Questions on a nanobody and its target, SarZ

Target, the bacterial HTH-type transcriptional regulator SarZ: MMTISNKANNQSPALNAFVKLMRAAGTVNARVHGHLTEYGLTISQFGVLEALCHLGPLCQREIGNKILKSGGNITTVIANLEKRGLIKRIRNEKDQRFYEVTLTEKGEKLITVIFPKHQDIISKEFSILNPVETDELARLCKKLGRQGG
Starting binder, a nanobody: DVQLVESGGGLVQPGGSLRLSCAASGRPFSLYSMGWFRQAPGKEREFVVAISWDGSTKDAVSLEGRFTISRDNAKNTVYLQINSLRPEDTAVYYCASVFGLGERRLSEEKAYKYWGQGTLVTVSS

The two are predicted to dock like this:
């Protein structure tokens, strides 16, 4: 006997695609980030370090928008990273009443160690796809993610 | 512990070309953004061109595209190609670097942490 979920997926291309996208995203995300435990980092903590590396200093709200939805506790994530000496607060150059978060030298050194391994893990994870399939997946995800507006 | 050494400066004729190099050492180069700045006698140091760690580039609009940056991560080196040299290009050219840094901040001198000692370019007849 097929479950109602399985039957609906077989009859609706949109429903089938949604279920498969969500399952793949969940399992890929878990596999790709598993190595972070070696560094004592959660996925959210790594996301903050990655955002700061890519974008430079950001205020707490901007960081939250990049890595966490409204259900997350970005204040705790930042506090824990600061306690480890991986990030620090600096006053905003344009308005010194505001603070931005930036990487410390310790944080930069840690990311330098992690990023090559992380990139290799992602490359291996996606090696089941050929380059055309990988590009098409990226294109389709971008198209879905940008709708609205 | 990041060290930057510029080379390739010298005396050139107006209308000529020159290629400057900046060799980086001390740390892996691939996550660093690199920029070129210059300082003419009696003037403030100004932005010329930069390349982000991800390969994005930004150049000073006032320099009309005559300055091109490239990088070779295997050699830990960035290059500055200067074309159609003019007397006003006479300056000490500095290489600078910083960890990470997105394209929007590449022209900000204060964003760069490590600086070379500079190489002199003189444009004269």
């Amino acid at each position: 006997m097929m479950t109602i979920s399985n039957k609906a997926n077989n009859q609706s291309p949109a429903l089938n695609a949604f279920v498969k996208l969500m399952r793949a995203a969940g399992t890929v995300n878990a596999r790709v980030h598993g190595h972070l435990t070696e560094y004592g980092l959660t996925i959210s903590q790594f996301g903050v370090l990655e955002a700061l590396c890519h974008l430079g200093p950001l205020c707490q709200r901007e960081i939250g928008n990049k890595i966490l939805k409204s259900g997350g506790n970005i204040t705790t994530v930042i506090a824990n990273l600061e306690k480890r000496g991986l990030i620090k607060r600096i006053r905003n150059e344009k308005d010194q009443r505001f603070y931005e978060v930036t990487l410390t030298e310790k944080g930069e050194k840690l990311i330098t160690v992690i990023f090559p391994k992380h990139q290799d893990i992602i490359s291996k994870e996606f090696s089941i796809l050929n380059p055309v399939e990988t590009d098409e997946l990226a294109r389709l995800c971008k198209k879905l993610g940008r709708q609205g507006g | 512990d990041v060290q930057l050494v510029e080379s390739g400066g010298g005396l050139v004729q107006p209308g000529g070309s020159l290629r400057l190099s900046c060799a980086a050492s001390g740390r892996p180069f691939s996550l660093y953004s690199m920029g070129w700045f210059r300082q003419a006698p009696g003037k403030e140091r100004e932005f010329v061109v930069a390349i982000s760690w991800d390969g994005s580039t930004k150049d000073a609009v006032s320099l009309e595209g005559r300055f091109t940056i490239s990088r070779d991560n295997a050699k830990n080196t960035v290059y500055l190609q200067i074309n159609s040299l003019r007397p006003e290009d006479t300056a000490v050219y500095y290489c600078a670097s910083v960890f990470g840094l997105g394209e929007r901040r590449l022209s900000e001198e204060k964003a760069y942490k490590y600086w070379g000692q500079g190489t002199l370019v003189t444009v004269s007849s």

The site on the target is built from a helix running through C53, H54, L55 and E62, the nearby loop residues G56, P57, L58 and E93, strand residues E100 and L103, and a second helix carrying E105, E108, K109, I111, T112, F115 and P116. It mixes greasy patches with many acidic side chains. In the starting model, binder F99 (CDR3) packs on C53, L103, E108 and I111, W53 (CDR2) lies on H54, P28 and L31 (CDR1) sit on T112 and F115, and K113 (CDR3) pairs with E105. Both chains are numbered sequentially, not by an antibody scheme. Structures and effects alike are computed, not measured: each effect comes from comparing how a structure prediction model rates the interfaces.

1. Q: The first mutant carries G102R and E103P, both in CDR3. G102 makes a backbone-to-backbone H-bond with target H54; E103 has no steady contact. Are these substitutions enhancing, neutral or detrimental to interface affinity?
A: Enhancing, by prediction, and both are carried forward into the running best. R102 packs on target L55, forms a salt bridge with E62, and its backbone now H-bonds to that of L55. P103 only grazes L55. The likely gain is a positive charge meeting an acidic residue, though the two substitutions are not separated.

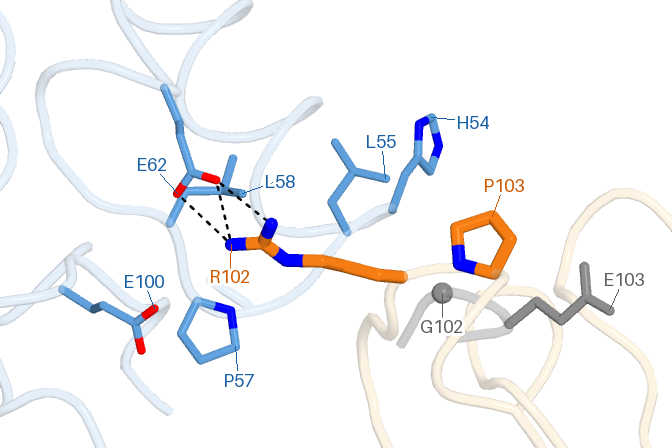
Close-up of G102R and E103P with target H54, L55, P57, L58, E62 and E100; the old side chains are gray, the new ones orange and the target's residues blue. Throughout, dashed lines are the polar contacts of just the one model drawn; the text follows the consensus of the predictions, so the two can differ.

2. Q: The next mutant combines Y32F (CDR1) with F99Y and G100Q (CDR3). Y32 lightly touches target E108, F99 packs on C53, L103, E108 and I111, and G100 brushes the stretch from L52 to G56. Statement: these substitutions would impair recognition of the target. True?
A: True; recognition is predicted to be badly impaired, and the running best stays. The model no longer places the binder with confidence, so no new contacts can be read. One possible reason is that Y99 brings a polar hydroxyl into a largely greasy contact.

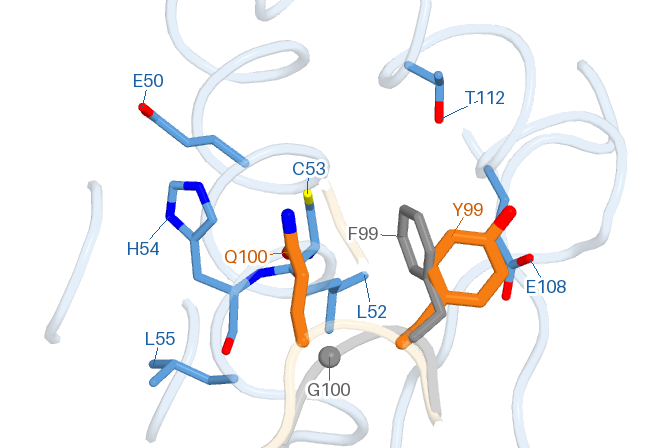
Close-up of F99Y and G100Q, laid onto the earlier design's pose, with target E50, L52, C53, H54, L55, E108 and T112.

3. Q: Here P28G (CDR1) is paired with W53K (CDR2). P28 lightly touches target T112, while W53 packs on H54. Would you be able to tell whether this pair damages the interface?
A: Yes, binding is predicted to suffer, plainly though not drastically, and the running best is kept. The pose is again too uncertain to show what G28 and K53 touch. Losing the broad aromatic surface of W53 may contribute, as may losing the proline ring.

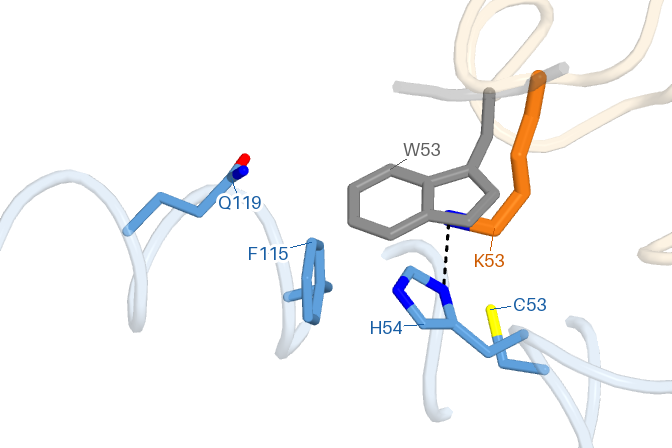
Close-up of W53K with target C53, H54, F115 and Q119.

4. Q: This mutant changes CDR3 twice, F99L and L101G. F99 packs on target C53, L103, E108 and I111; L101 lightly touches H54, L55 and G56. Does the pair make this binder a better binder?
A: Yes, a far better one by prediction, and both substitutions join the running best. L99 packs on C53, E108 and T112, and the backbone of G101 H-bonds to that of H54. Elsewhere, R27 and K113 form salt bridges with target E105 and Y32 H-bonds to E108, while L31 leaves C53 and R105 loses its salt bridge with E93. A smaller greasy side chain beside a flexible glycine may let the loop settle closer, but the credit cannot be divided.

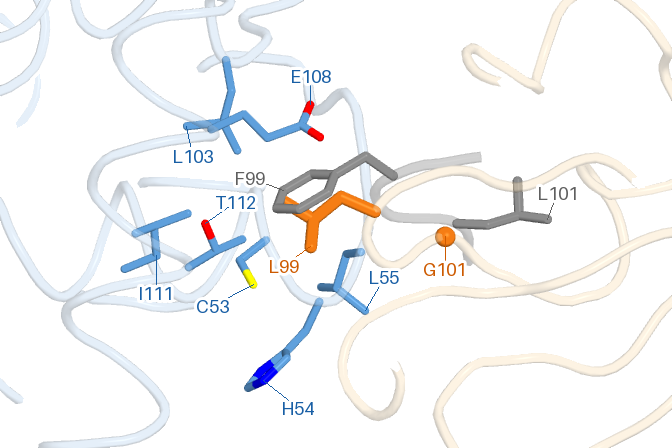
Close-up of F99L and L101G with target C53, H54, L55, L103, E108, I111 and T112.

5. Q: Y32R (CDR1) comes with G100L and G101V (CDR3). Y32 H-bonds to target E108 and packs on T112; the backbones of G100 and G101 H-bond to those of C53 and H54. Enhancing, neutral or detrimental?
A: Detrimental, strongly so by prediction; the running best is unchanged. No trustworthy pose remains. Bulk at the two glycines may disturb their backbone contacts, while the effect of R32 cannot be isolated.

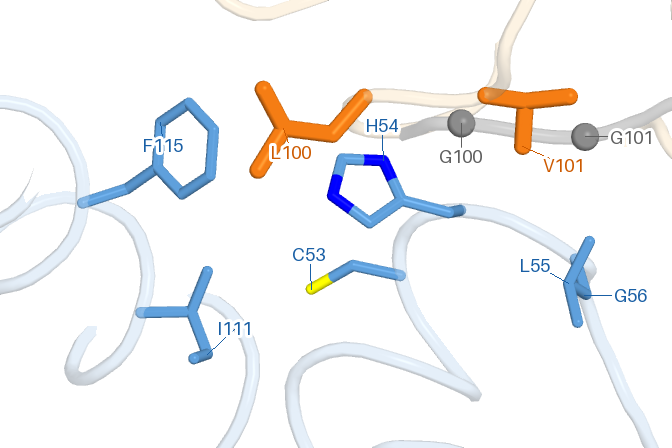
Close-up of G100L and G101V with target C53, H54, L55, G56, I111 and F115.

6. Q: Now P28D (CDR1) is joined by R102G (CDR3). P28 packs on target T112 and P116, and R102 packs on L55 and pairs with E62. Statement: this mutant would impair recognition. True?
A: True, and the predicted loss is large; the running best stands. D28 has no steady target contact, G102 merely skims H54 and L55, and W53 loses its H-bond to the backbone of H54. Glycine has no charge to offer E62, which probably matters, but D28 may share the blame.

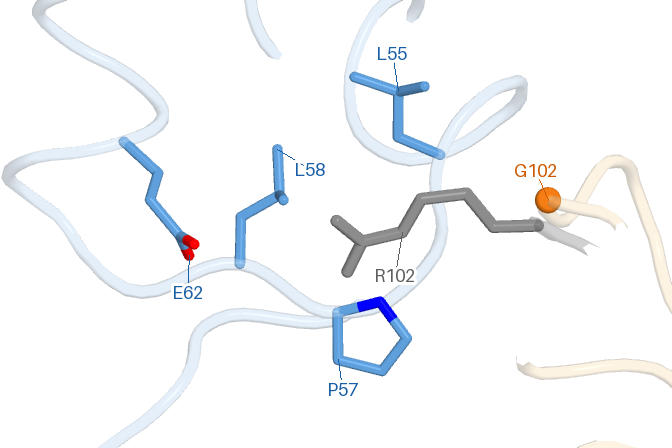
Close-up of R102G with target L55, P57, L58 and E62.

7. Q: Three substitutions arrive together: P28L (CDR1), L99K and G100I (CDR3). P28 packs on target T112 and P116, L99 on C53, E108 and T112, and the G100 backbone H-bonds to that of C53. Can you tell whether they damage the interface?
A: Yes, binding is expected to suffer heavily, so the running best remains. The modelled pose is not reliable enough to assign contacts. K99 could in principle pair with E108, yet a charged side chain probably fits poorly where leucine packs.

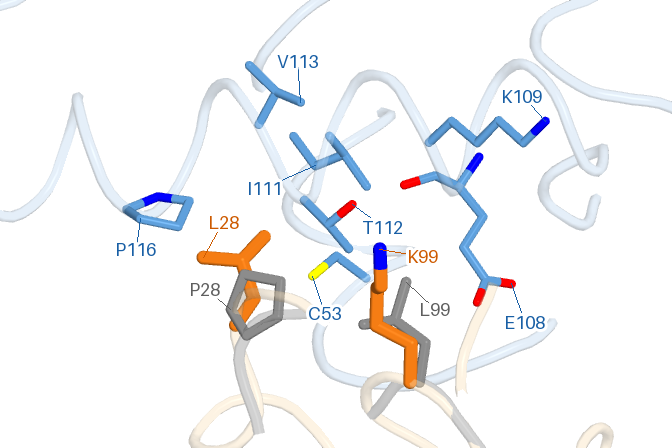
Close-up of P28L and L99K, laid onto the earlier design's pose, with target C53, E108, K109, I111, T112, V113 and P116.

8. Q: W53R (CDR2) and K113R (CDR3) both introduce arginine. W53 packs on target H54 and H-bonds to its backbone; K113 forms salt bridges with E105 and E108. Does this make a better binder?
A: No, it is predicted to be no different, and neither substitution is carried forward. R53 still H-bonds to H54. R113 keeps the salt bridge with E108 and H-bonds to the backbone of L103 instead of pairing with E105. Retained polar and charged contacts may explain the balance.

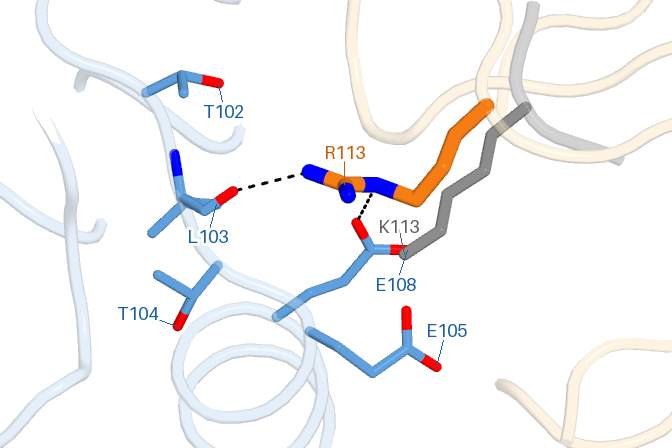
Close-up of K113R with target T102, L103, T104, E105 and E108.

9. Q: S56I (CDR2), P103R and E108R (both CDR3) alter three binder residues, none with a steady target contact. Enhancing, neutral or detrimental?
A: Enhancing, by prediction, and all three enter the running best. None of the new side chains gains a steady contact, so the contacts do not explain the result. The added positive charge might favor this acidic site from a distance, but that is only a guess.

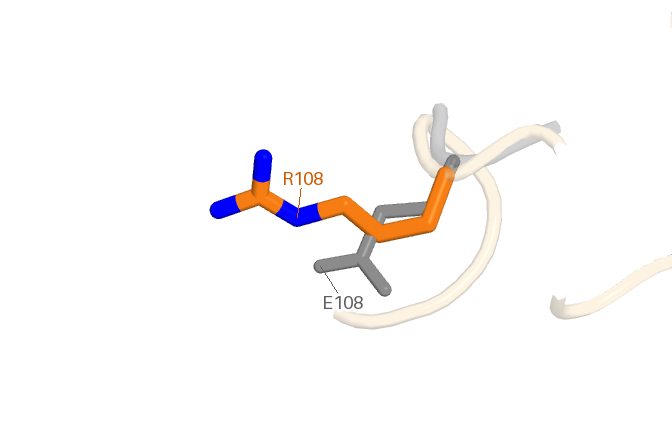
Close-up of E108R on the binder, with no target residue close enough to be drawn.

10. Q: G100V and Y114F both fall in CDR3. The G100 backbone H-bonds to that of target C53; Y114 H-bonds to and packs on target E108. Statement: recognition would be impaired. True?
A: True, severely so in the model's prediction, and the running best holds. The binder is not placed confidently, so its new contacts are unknown. Phenylalanine lacks the hydroxyl tyrosine uses for H-bonding, and valine adds bulk at a glycine; either could contribute.

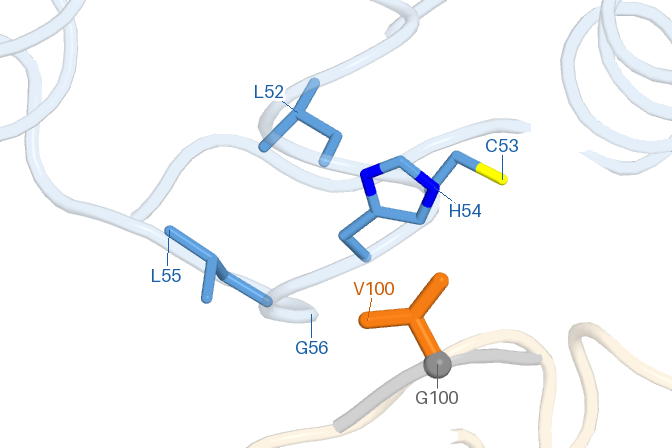
Close-up of G100V, laid onto the earlier design's pose, with target L52, C53, H54, L55 and G56.

11. Q: W53L (CDR2) is combined with L99W (CDR3). W53 packs on target H54 and H-bonds to its backbone; L99 packs on C53, E108 and T112. Would you be able to say whether this damages the interface?
A: Yes, binding is predicted to suffer greatly, and the running best is retained. The new contacts cannot be read with confidence. Leucine cannot make the side-chain H-bond of W53, and tryptophan may be too large for the space L99 fills.

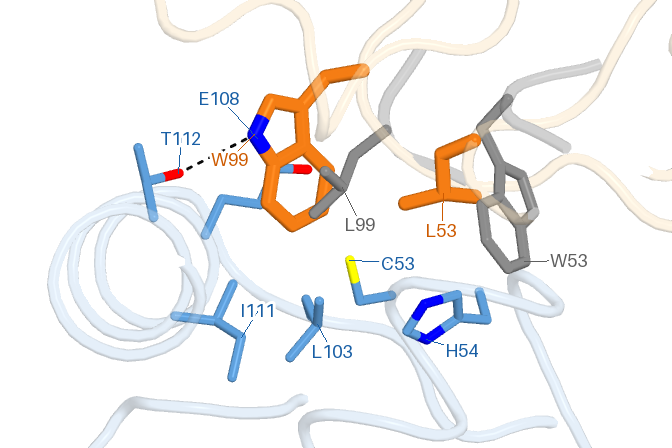
Close-up of W53L and L99W with target C53, H54, L103, E108, I111 and T112.

12. Q: P28L (CDR1) returns, now with L99F (CDR3), which restores the starting residue at 99. P28 packs on target T112 and P116, L99 on C53, E108 and T112. Is this a better binder?
A: No, a much worse one by prediction; the running best does not change. Again the pose is too doubtful to interpret. F99 was workable beside L101, but its larger ring may not suit the loop now that G101 is there.

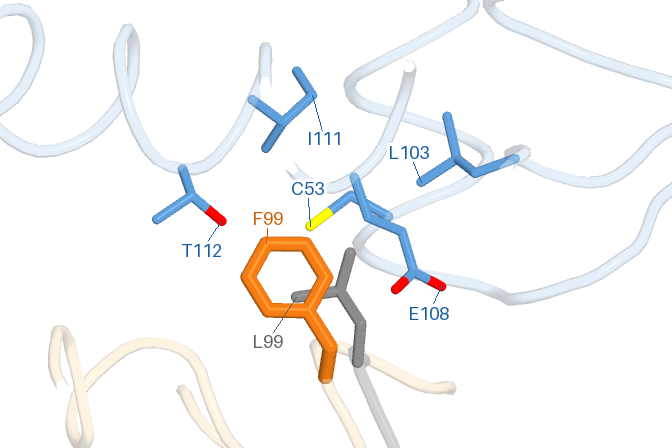
Close-up of L99F with target C53, L103, E108, I111 and T112.

13. Q: P28D (CDR1) is tried with L99V (CDR3). The old residues touch T112 and P116, and C53, E108 and T112, respectively. Enhancing, neutral or detrimental?
A: Detrimental, with a large predicted loss, so the running best stays. D28 finds no steady contact and V99 packs only on target E108. New contacts, D1 with K109 and L31 with C53, do not compensate. Valine is smaller than leucine and probably fills less of the site.

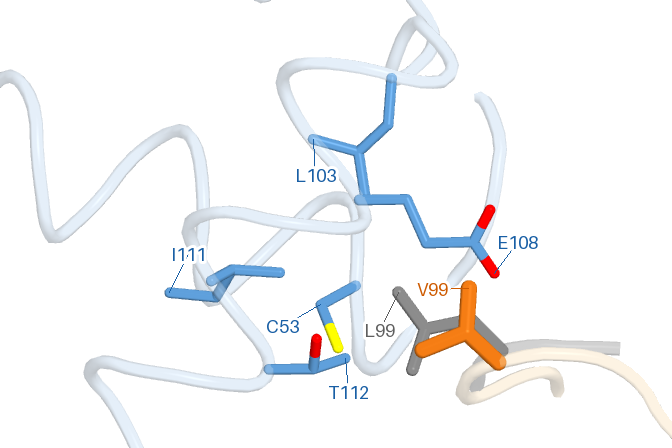
Close-up of L99V with target C53, L103, E108, I111 and T112.

14. Q: G100V, R102P and R105Q all alter CDR3. The G100 backbone H-bonds to that of target C53; R102 packs on L55, pairs with E62 and H-bonds to the backbone of P57; R105 pairs with E100. Statement: the mutant would impair recognition. True?
A: True, and heavily, by prediction; the running best survives. V100 packs on C53 and H54, P102 still packs on L55, and Q105 has no steady contact. G101 takes up the backbone H-bond with C53 and L99 reaches I111, but P28, Y32 and W53 each lose a contact. Two lost salt bridges are a likely part of the cost.

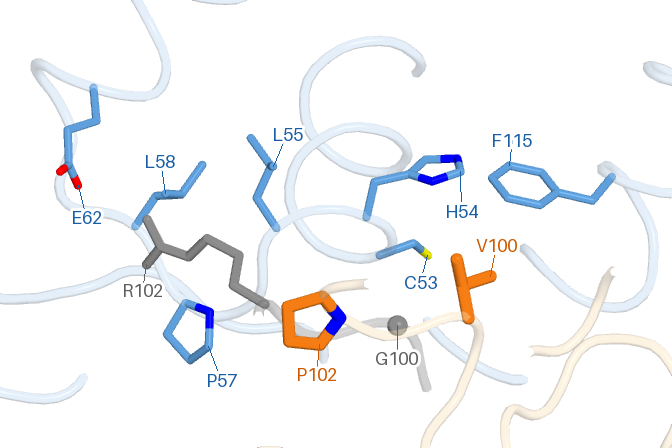
Close-up of G100V and R102P with target C53, H54, L55, P57, L58, E62 and F115.

15. Q: G100R and R102Q are both in CDR3. G100 offers its backbone H-bond to C53; R102 has its packing on L55, its salt bridge with E62 and its H-bond to the backbone of P57. Can you tell whether this pair damages the interface?
A: Yes, binding is predicted to suffer badly, and the running best is kept. R100 packs on C53, H54 and F115, Q102 packs on L55 and H-bonds backbone to backbone with H54, and R105 H-bonds to the backbone of L55. P28 and W53 each lose a contact. Uncharged Q102 cannot replace the salt bridge with E62, a probable weakness that the added contacts do not offset.

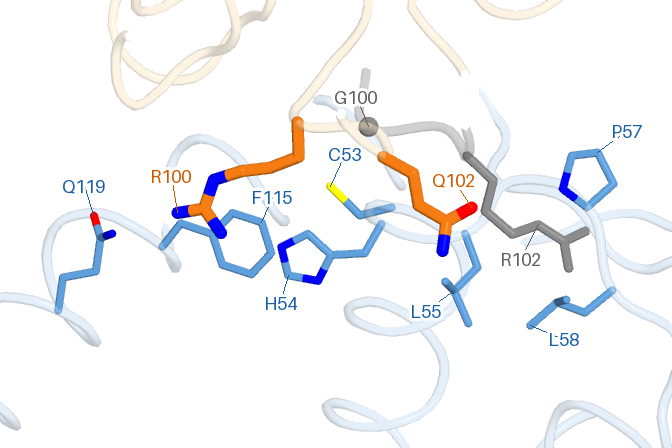
Close-up of G100R and R102Q with target C53, H54, L55, P57, L58, F115 and Q119.

The overall best is the mutant from question 9, predicted to be far better than the start, with moderate confidence in its modelled interface: DVQLVESGGGLVQPGGSLRLSCAASGRPFSLYSMGWFRQAPGKEREFVVAISWDGITKDAVSLEGRFTISRDNAKNTVYLQINSLRPEDTAVYYCASVLGGRRRRLSREKAYKYWGQGTLVTVSS

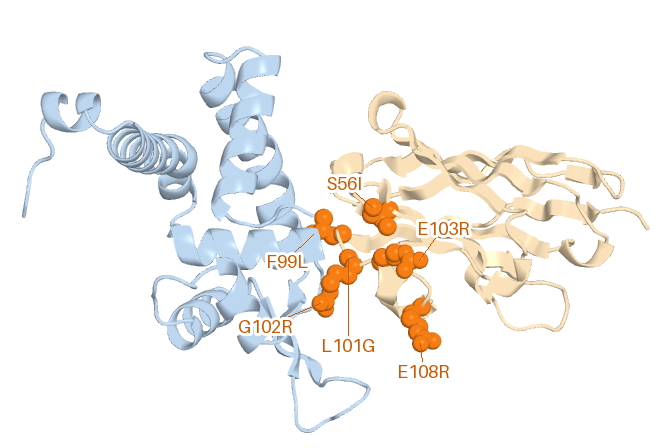
The whole final complex, with the target pale blue, the binder pale orange and the side chains that differ from the start as orange spheres.

Q: What does this target want from a binder?
A: The predictions favor a compact greasy side chain at 99, where leucine packs on C53, E108 and T112; the other residues tried there all came in losing mutants. They favor glycine at 100, since every replacement fared far worse, and probably at 101, though always alongside other changes. Position 102 wants arginine for E62: glycine, proline and glutamine all lost that salt bridge. Basic residues at 27, 105 and 113 suit the acidic E100, E105 and E108, and lysine and arginine look interchangeable at 113. Tyrosines at 32 and 114 supply H-bonds to E108. Proline at 28 is best kept, as glycine, aspartate and leucine all appeared in losing mutants. At 53, tryptophan serves well and arginine seems tolerated, while lysine and leucine came with losses. Away from the contacts, I56, R103 and R108 help as a group for reasons the model does not show. Above all, avoid bulk at G100 and the loss of positive charge facing the target's glutamates. Most substitutions were tested in combination, so these single-position lessons remain tentative.